Q: What chemical problem does this site on the YceI family protein from an Omnitrophica bacterium pose?

A: It is mostly a beta-sheet face, where hydrophobic side chains lie among polar and charged ones. A binder has to cover oily patches without leaving buried polar groups unpaired.

Q: The target sequence is: MHIMRTTILLTVLTAMTATVAWADKYVIDPEASQVAFRIRHAVGFNSGFIRKFTGEVDVRKYELKDLELTTDMQSITTFNETRDPIIKSADFFNVAEYPAAEIKSRKIEDGYLTAVVTIKDIKQEVTFYYQFLGVTKNDRGQEAVVITLQGALNKKDFGLNYSSLTQEGNENIGDKLELLIKLEGVKK

The starting minibinder is: MRIEDLNEKELRTLKIIALNAYFEAKDRLDSPGDVRRVRALAFEIMRAADQLLRIKKAEREAA

This is the structural model for those sequences.
């Protein structure tokens, strides 16, 4: 009686695939977004908008992972024809020489976004409070994310020293440039 | 009167008023919930004004 037993040792080689966790990219839609500011001065404030900008946000699992925003400073407005040339002039933003301002995220943690802000070719780190407001669909049925940033910077750190707005020596009140940014990004 | 009845100058003015309301809400309201609600409404007003400004610009340029 001849019994032939062939034992095939089946070694299951599990290929270890490195799973790279990707963030989804969303292109900022300027028509659905707002880049707003308030310039404080001794007697009050001037509020306005930057109307043209571009950028992207990276989102993973409903968390903001990266943000880049570039503004066209020629588009800055307070909707006041007398004030806007002064704000654009060499005495303030000097938009003829410095036509762009930038926000580039460095660290995003615990509801805070630390970014390098570039204004007039001067770079400073600024910490923003951010909120991820949610996911929506735009008019074309595309997935979109909604994010807000809120922060302030010291105008003097960027060479924004137009003293006629801060007469009477109330410099502590007049040093803030407040930023309010609401971004809707459309999935790439 | 509805927001769509406003002219372009009135809509731009409304955007600024809504933006100022956003900034002032924290200083004027007692609870974080009330601040959040006013701020959410301010954003919706700014967005609605922008949509209407685009529509009115297109209508003006088509005429």
């Amino acid at each position: 009686m001849h019994i032939m037993r062939t034992t095939i040792l089946l070694t299951v080689l599990t290929a270890m695939t490195a799973t790279v966790a990707w963030a989804d990219k969303y292109v900022i839609d300027p028509e659905a977004s707002q880049v707003a500011f308030r310039i404080r001065h001794a007697v009050g404030f001037n509020s306005g908008f930057i109307r043209k900008f571009t950028g992207e946000v990276d989102v993973r699992k409903y968390e903001l992972k990266d943000l880049e925003l570039t503004t066209d400073m020629q588009s800055i407005t307070t909707f006041n024809e007398t004030r806007d040339p002064i704000i654009k002039s060499a005495d303030f933003f000097n938009v003829a020489e410095y036509p762009a301002a930038e926000i580039k995220s460095r660290k995003i943690e615990d509801g805070y976004l630390t970014a390098v802000v570039t204004i007039k070719d001067i770079k400073q780190e600024v910490t923003f409070y951010y909120q991820f407001l949610g996911v929506t669909k735009n008019d074309r049925g595309q997935e979109a994310v909604v994010i807000t940033l809120q922060g302030a910077l010291n105008k003097k750190d960027f060479g924004l020293n137009y003293s006629s707005l801060t007469q009477e020596g109330n410099e502590n009140i007049g040093d803030k440039l407040e930023l309010l940014i609401k971004l809707e990004g459309v999935k790439k | 009167m509805r927001i769509e009845d406003l002219n372009e100058k009135e809509l731009r003015t409304l955007k600024i008023i809504a933006l100022n309301a956003y900034f002032e809400a924290k200083d004027r309201l007692d609870s974080p919930g009330d601040v959040r609600r006013v701020r959410a409404l301010a954003f919706e007003i700014m967005r609605a004004a922008d949509q209407l400004l685009r529509i009115k610009k297109a209508e003006r340029e088509a005429a």

What are the comparisons based on?

A: Every verdict on binding comes from a prediction of the interface, so structures and outcomes alike are computed, not measured. Each design is compared with the template, the best design so far, from which it is made.

Q: What does R12V+R39S+R47M do to the binder?

A: It makes a poorer predicted binder. On helix 1, V12 keeps the arginine's contact with target F79. On helix 2, S39 gives up a glancing contact with target Q150, while M47 rests against target K182 instead of brushing Q34. Removing three positive charges may matter, but no substitution can be blamed alone. The start remains the template.

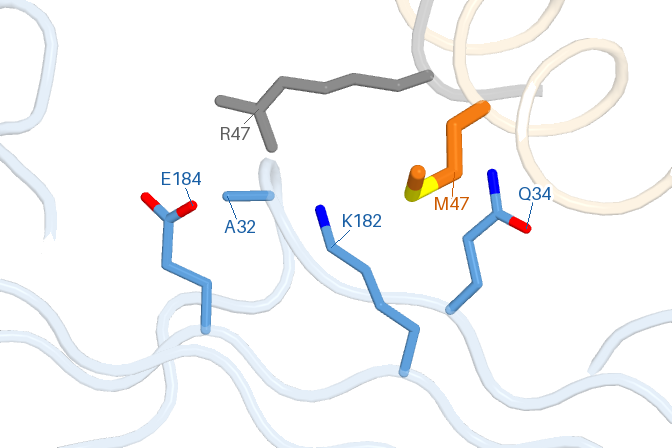
Binder R47M, with the old side chain gray, the new one orange, and target A32, Q34, K182 and E184 blue. Throughout, dashed lines are the polar contacts of just the one model drawn; the text goes by what most predictions agree on, which may be fewer bonds.

Q: And R12K alone?

A: That is expected to help, and it becomes the template. Lysine lies against target F79 as arginine does, with the same charge. Nearby, binder K15 gains a hydrogen bond to target Q34, and binder I16 meets target S47, so the slimmer side chain may let helix 1 settle better.

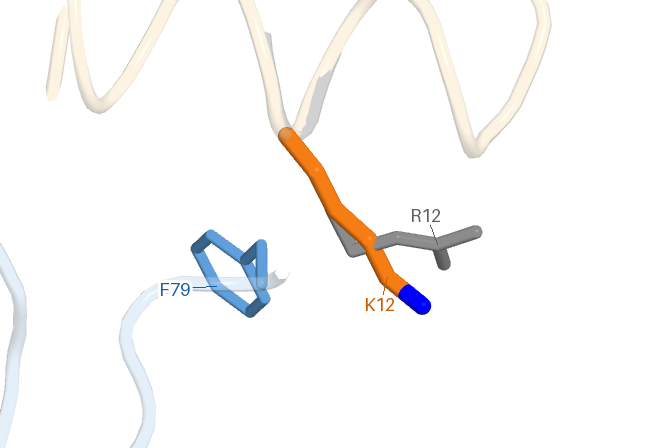
Binder R12K beside target F79.

Q: How does F43Y fare?

A: The predicted effect is negative, so F43 stays. This helix 2 ring contacts target T148, L180 and K182, whereas tyrosine keeps only K182. The hydrogen bond from binder K15 to target Q34 and a salt bridge from binder R47 to target E184 also go. The added hydroxyl plausibly fits this partly hydrophobic patch poorly.

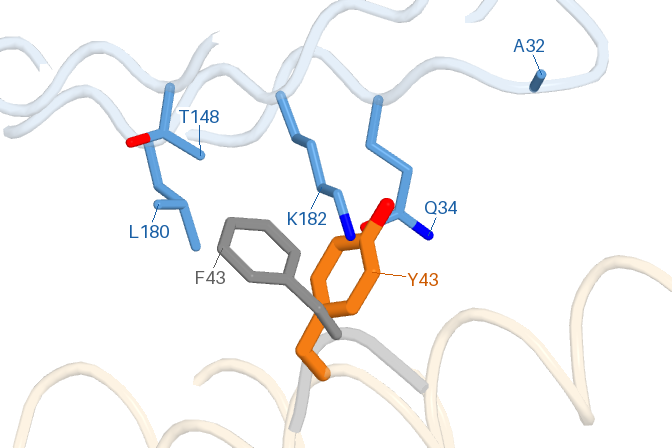
Binder F43Y with target T148, L180 and K182.

Q: What about F23Y+L53R?

A: It brings a large predicted gain, and both substitutions enter the template. On helix 1, Y23 retains contacts with target F37, R38 and E178 but loses L180. On helix 2, L53 has no steady partner, and its replacement sits near the similarly charged target R51. Binder K26 gains a salt bridge to target E178, though other salt bridges disappear. These contacts do not readily explain the gain, and neither substitution can take sole credit.

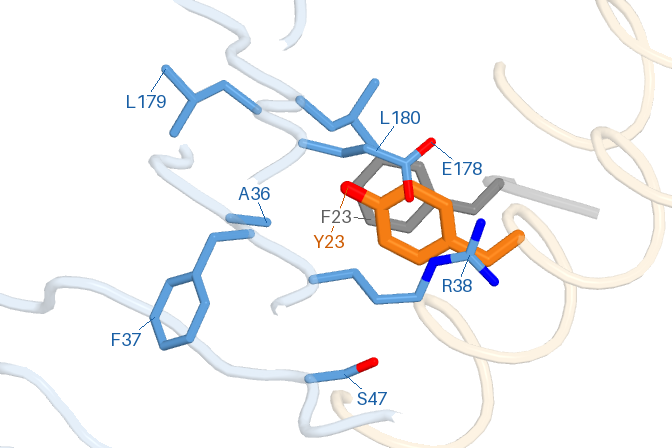
Binder F23Y with target F37, R38, E178 and L180.

Q: What happens with F43V?

A: It is predicted to destabilize the complex greatly and is dropped. In this template, F43 reaches target Q34, L180 and K182, but valine reaches only K182. Hydrophobicity alone seems insufficient: taken with tyrosine, this suggests a need for both reach and a nonpolar tip.

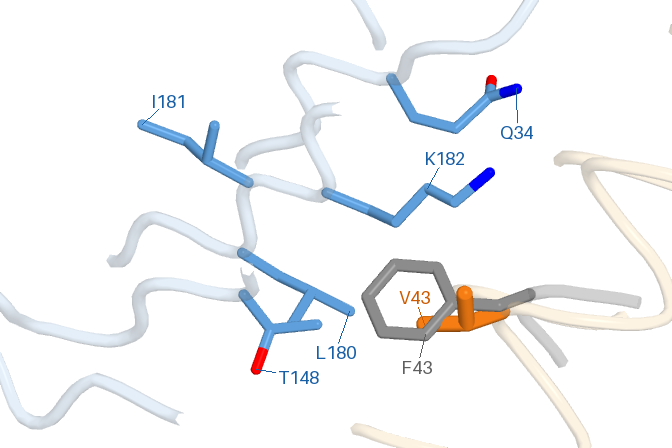
Binder F43V with target Q34, L180 and K182.

Q: And L19H+Y23S+R39Q?

A: This is a much poorer predicted binder. In the template, L19 on helix 1 covers target A36, S47, G48 and F49, Y23 lies against target F37, R38 and E178, and R39 contacts target Q150 and L180. The design has no reliable placement on the target, so its contacts are unknown. Lost hydrophobic packing is a reasonable guess, and the template stands.

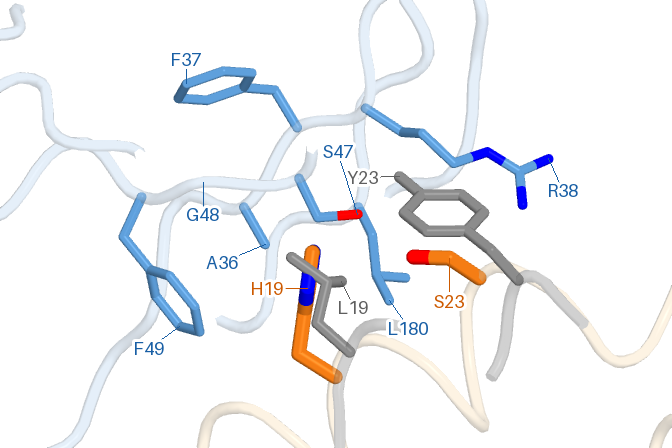
Binder L19H+Y23S with target A36, F37, R38, S47, G48 and F49.

Q: What does T13D do?

A: Predicted binding is essentially unchanged, and T13 stays. Neither residue at this helix 1 position holds a steady contact with the target, which probably explains why the new charge is tolerated.

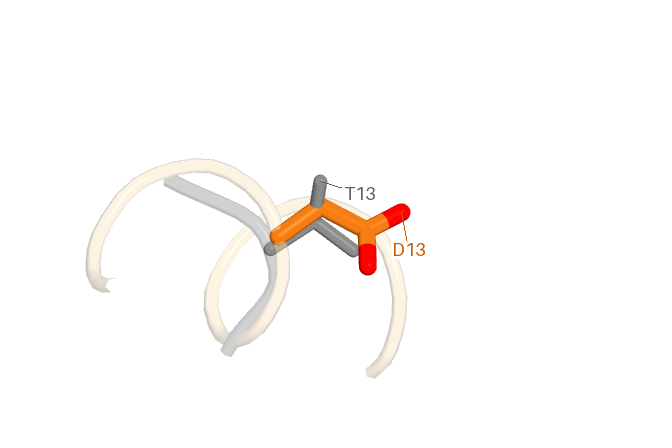
Binder T13D, with no target residue close enough to be drawn.

Q: How about K26Y+M46F+D50S?

A: It is expected to hurt badly and is not kept. The template's K26 pairs with target E178, its M46 nestles against target Q34 and F49, and its D50 hydrogen-bonds to that same Q34. No dependable bound arrangement emerges for the design. Lost polar partners or a rigid ring replacing flexible methionine could each contribute.

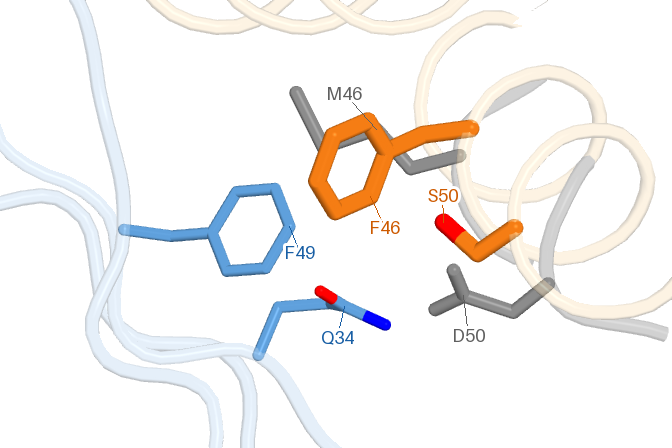
Binder M46F+D50S with target Q34 and F49.

Q: And Q51E?

A: The predicted effect is neutral, so the template stays. Binder Q51, on helix 2, only grazes target D139, and glutamate makes no lasting contact here. There seems to be little to lose.

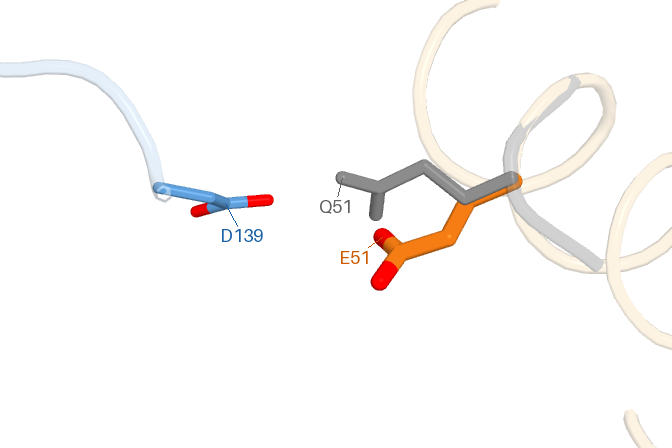
Binder Q51E near target D139.

Q: What comes of Y23F+E44D+Q51E?

A: It is a better predicted binder, and all three are carried forward. The restored F23 touches target F37, R38 and E178 just as tyrosine does, so the hydroxyl appears dispensable. On helix 2, D44 loses a faint contact with target K182, and E51 sits near the likewise negative target D139. Binder D27 gains a salt bridge to target R40, while hydrogen bonds to target Q150 disappear. Q51E alone is neutral, but the individual contributions to this combination remain unresolved.

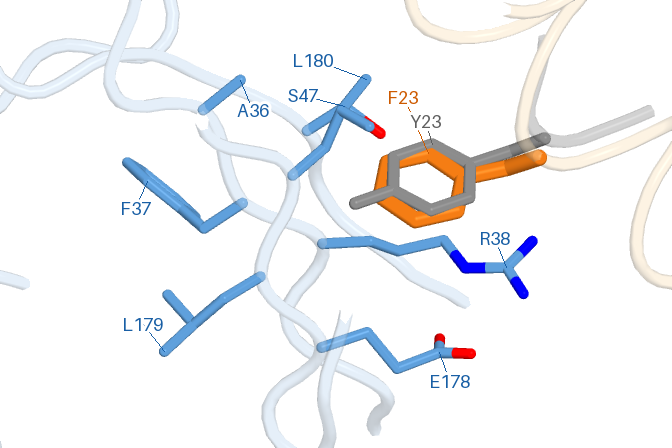
Binder Y23F with target F37, R38 and E178.

Q: What does R54E do?

A: It leaves predicted binding about level, and R54 stays. This helix 2 arginine lies against target E31, forming a salt bridge and a hydrogen bond to its backbone, all of which glutamate loses. The contacts do not explain the tolerance, though water may compete well for such polar pairings.

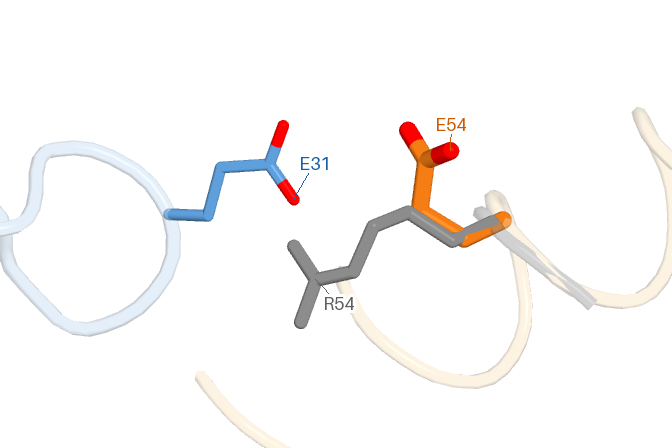
Binder R54E near target E31.

Q: How does I16F+Y22F+F23L compare?

A: It gives a large predicted loss and is set aside. All three lie on helix 1. I16 contacts target F49 and F79, whereas F16 meets target S47 instead. F22 keeps target L180 and adds Q150. L23 holds target R38 but loses F37 and E178. Reduced packing against the target's aromatic residues is a plausible cause, although the substitutions are not separated.

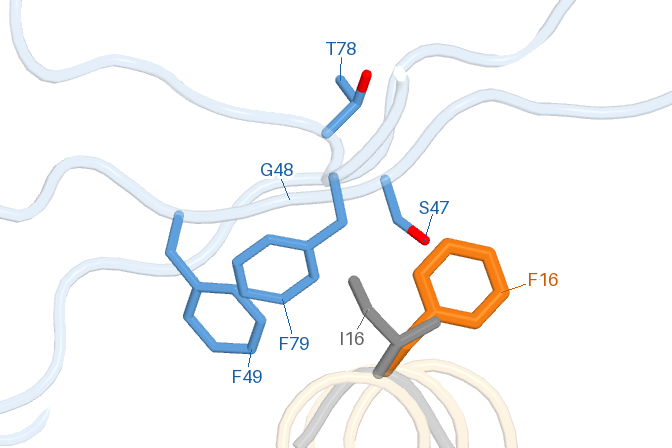
Binder I16F with target S47, F49 and F79.

Q: And L19R+F23E?

A: The predicted effect is strongly negative, leaving the template as it is. The design cannot be placed with confidence. Charges replace the leucine over target A36 and F49 and the ring against target F37 and R38. Burying them probably costs more than any new ion pair could repay.

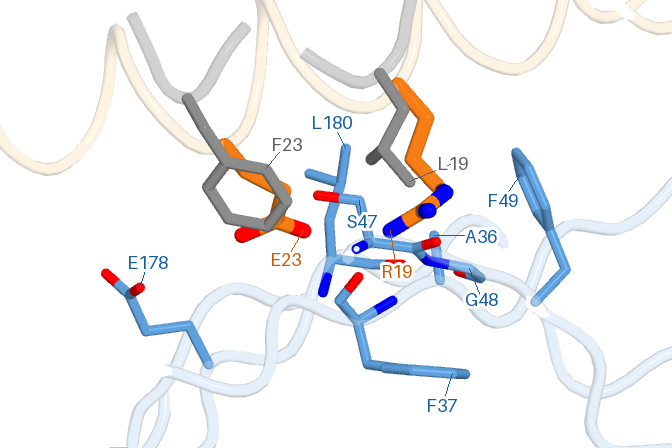
Binder L19R+F23E laid onto the template's pose, with target A36, F37, F49, E178 and L180.

Q: What about K12Y+Y22L+M46Y?

A: It is predicted to destabilize the complex severely and is discarded. In the template, K12 meets target F79, Y22 meets target L180, and M46 meets target Q34 and F49. The new contacts are unknown because the bound position is uncertain. Both designs with a ring at binder position 46 fare badly, hinting at crowding, but both carry other substitutions.

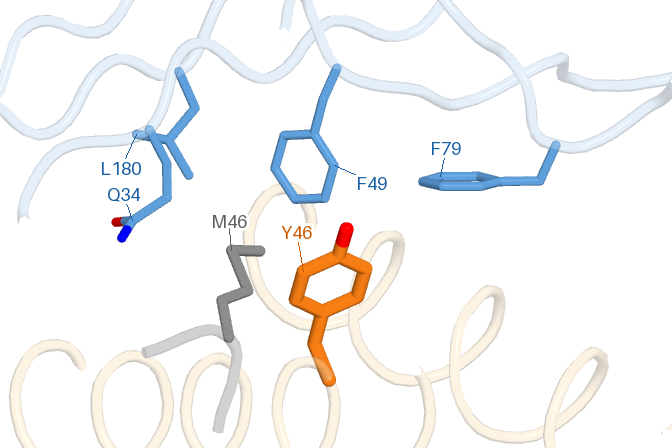
Binder M46Y with target Q34, F49, F79 and L180.

Q: What happens with F23W+R39I?

A: It is expected to hurt considerably, so neither is kept. W23 retains the phenylalanine's partners and adds target L179 and L180. I39, however, loses the arginine's hydrogen bond to target Q131 and only skims Q150 and L180. Binder K26 also loses its salt bridge to target E178. The bulkier ring, the shorter side chain at 39, or both may be responsible.

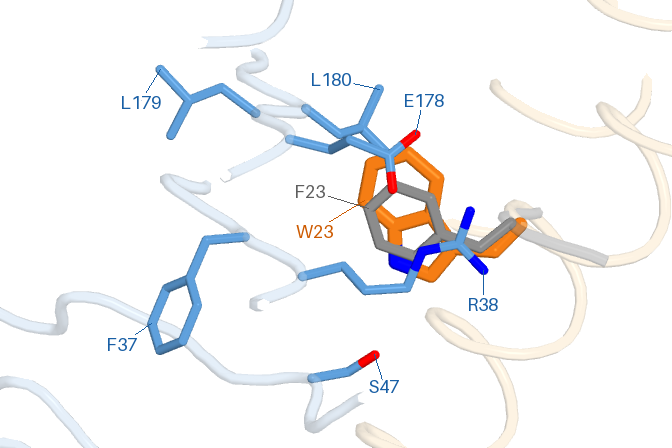
Binder F23W with target F37, R38, E178, L179 and L180.

Q: Which design is best overall?

A: The one carrying R12K+E44D+Q51E+L53R, with position 23 back to phenylalanine. It is a far better predicted binder than the start, with a confidently modelled interface.

Its sequence is: MRIEDLNEKELKTLKIIALNAYFEAKDRLDSPGDVRRVRALAFDIMRAADELRRIKKAEREAA

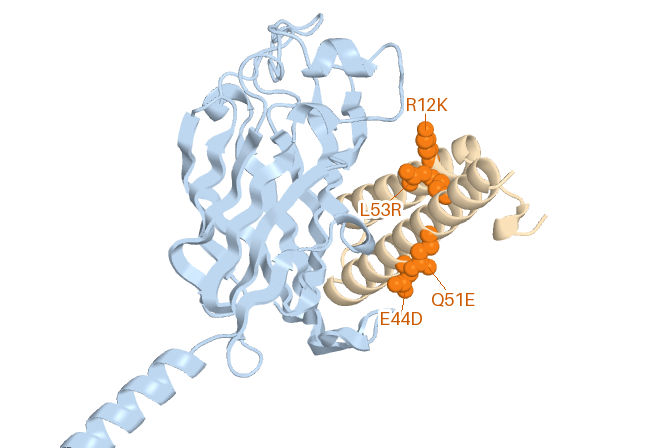
The whole final complex, with the target pale blue, the binder pale orange, and side chains that differ from the start as orange spheres.

Q: What does this target want from a binder?

A: The predictions favor a closely fitted hydrophobic core: aliphatic binder I16 and L19 and flexible M46 around target F49, phenylalanine or tyrosine at binder position 23 against target F37 and R38, and binder F43 over target L180 and K182. The evidence is cleanest for F43, where single substitutions isolate the effect.

Around that core, they favor lysine over arginine at binder position 12. The best design also keeps polar partners: binder K26 for target E178, binder D27 for target R38 and R40, binder R39 for target Q131, and binder K15 and D50 for target Q34. Binder positions 13, 51 and 54 tolerate acidic residues.

The predictions disfavor tyrosine or valine at binder position 43. Less certainly, since these occur only in combinations, they disfavor polar or charged replacements for the leucine at 19, replacements without a ring at 23, tryptophan there, rings at 16 or 46, and shortening R39.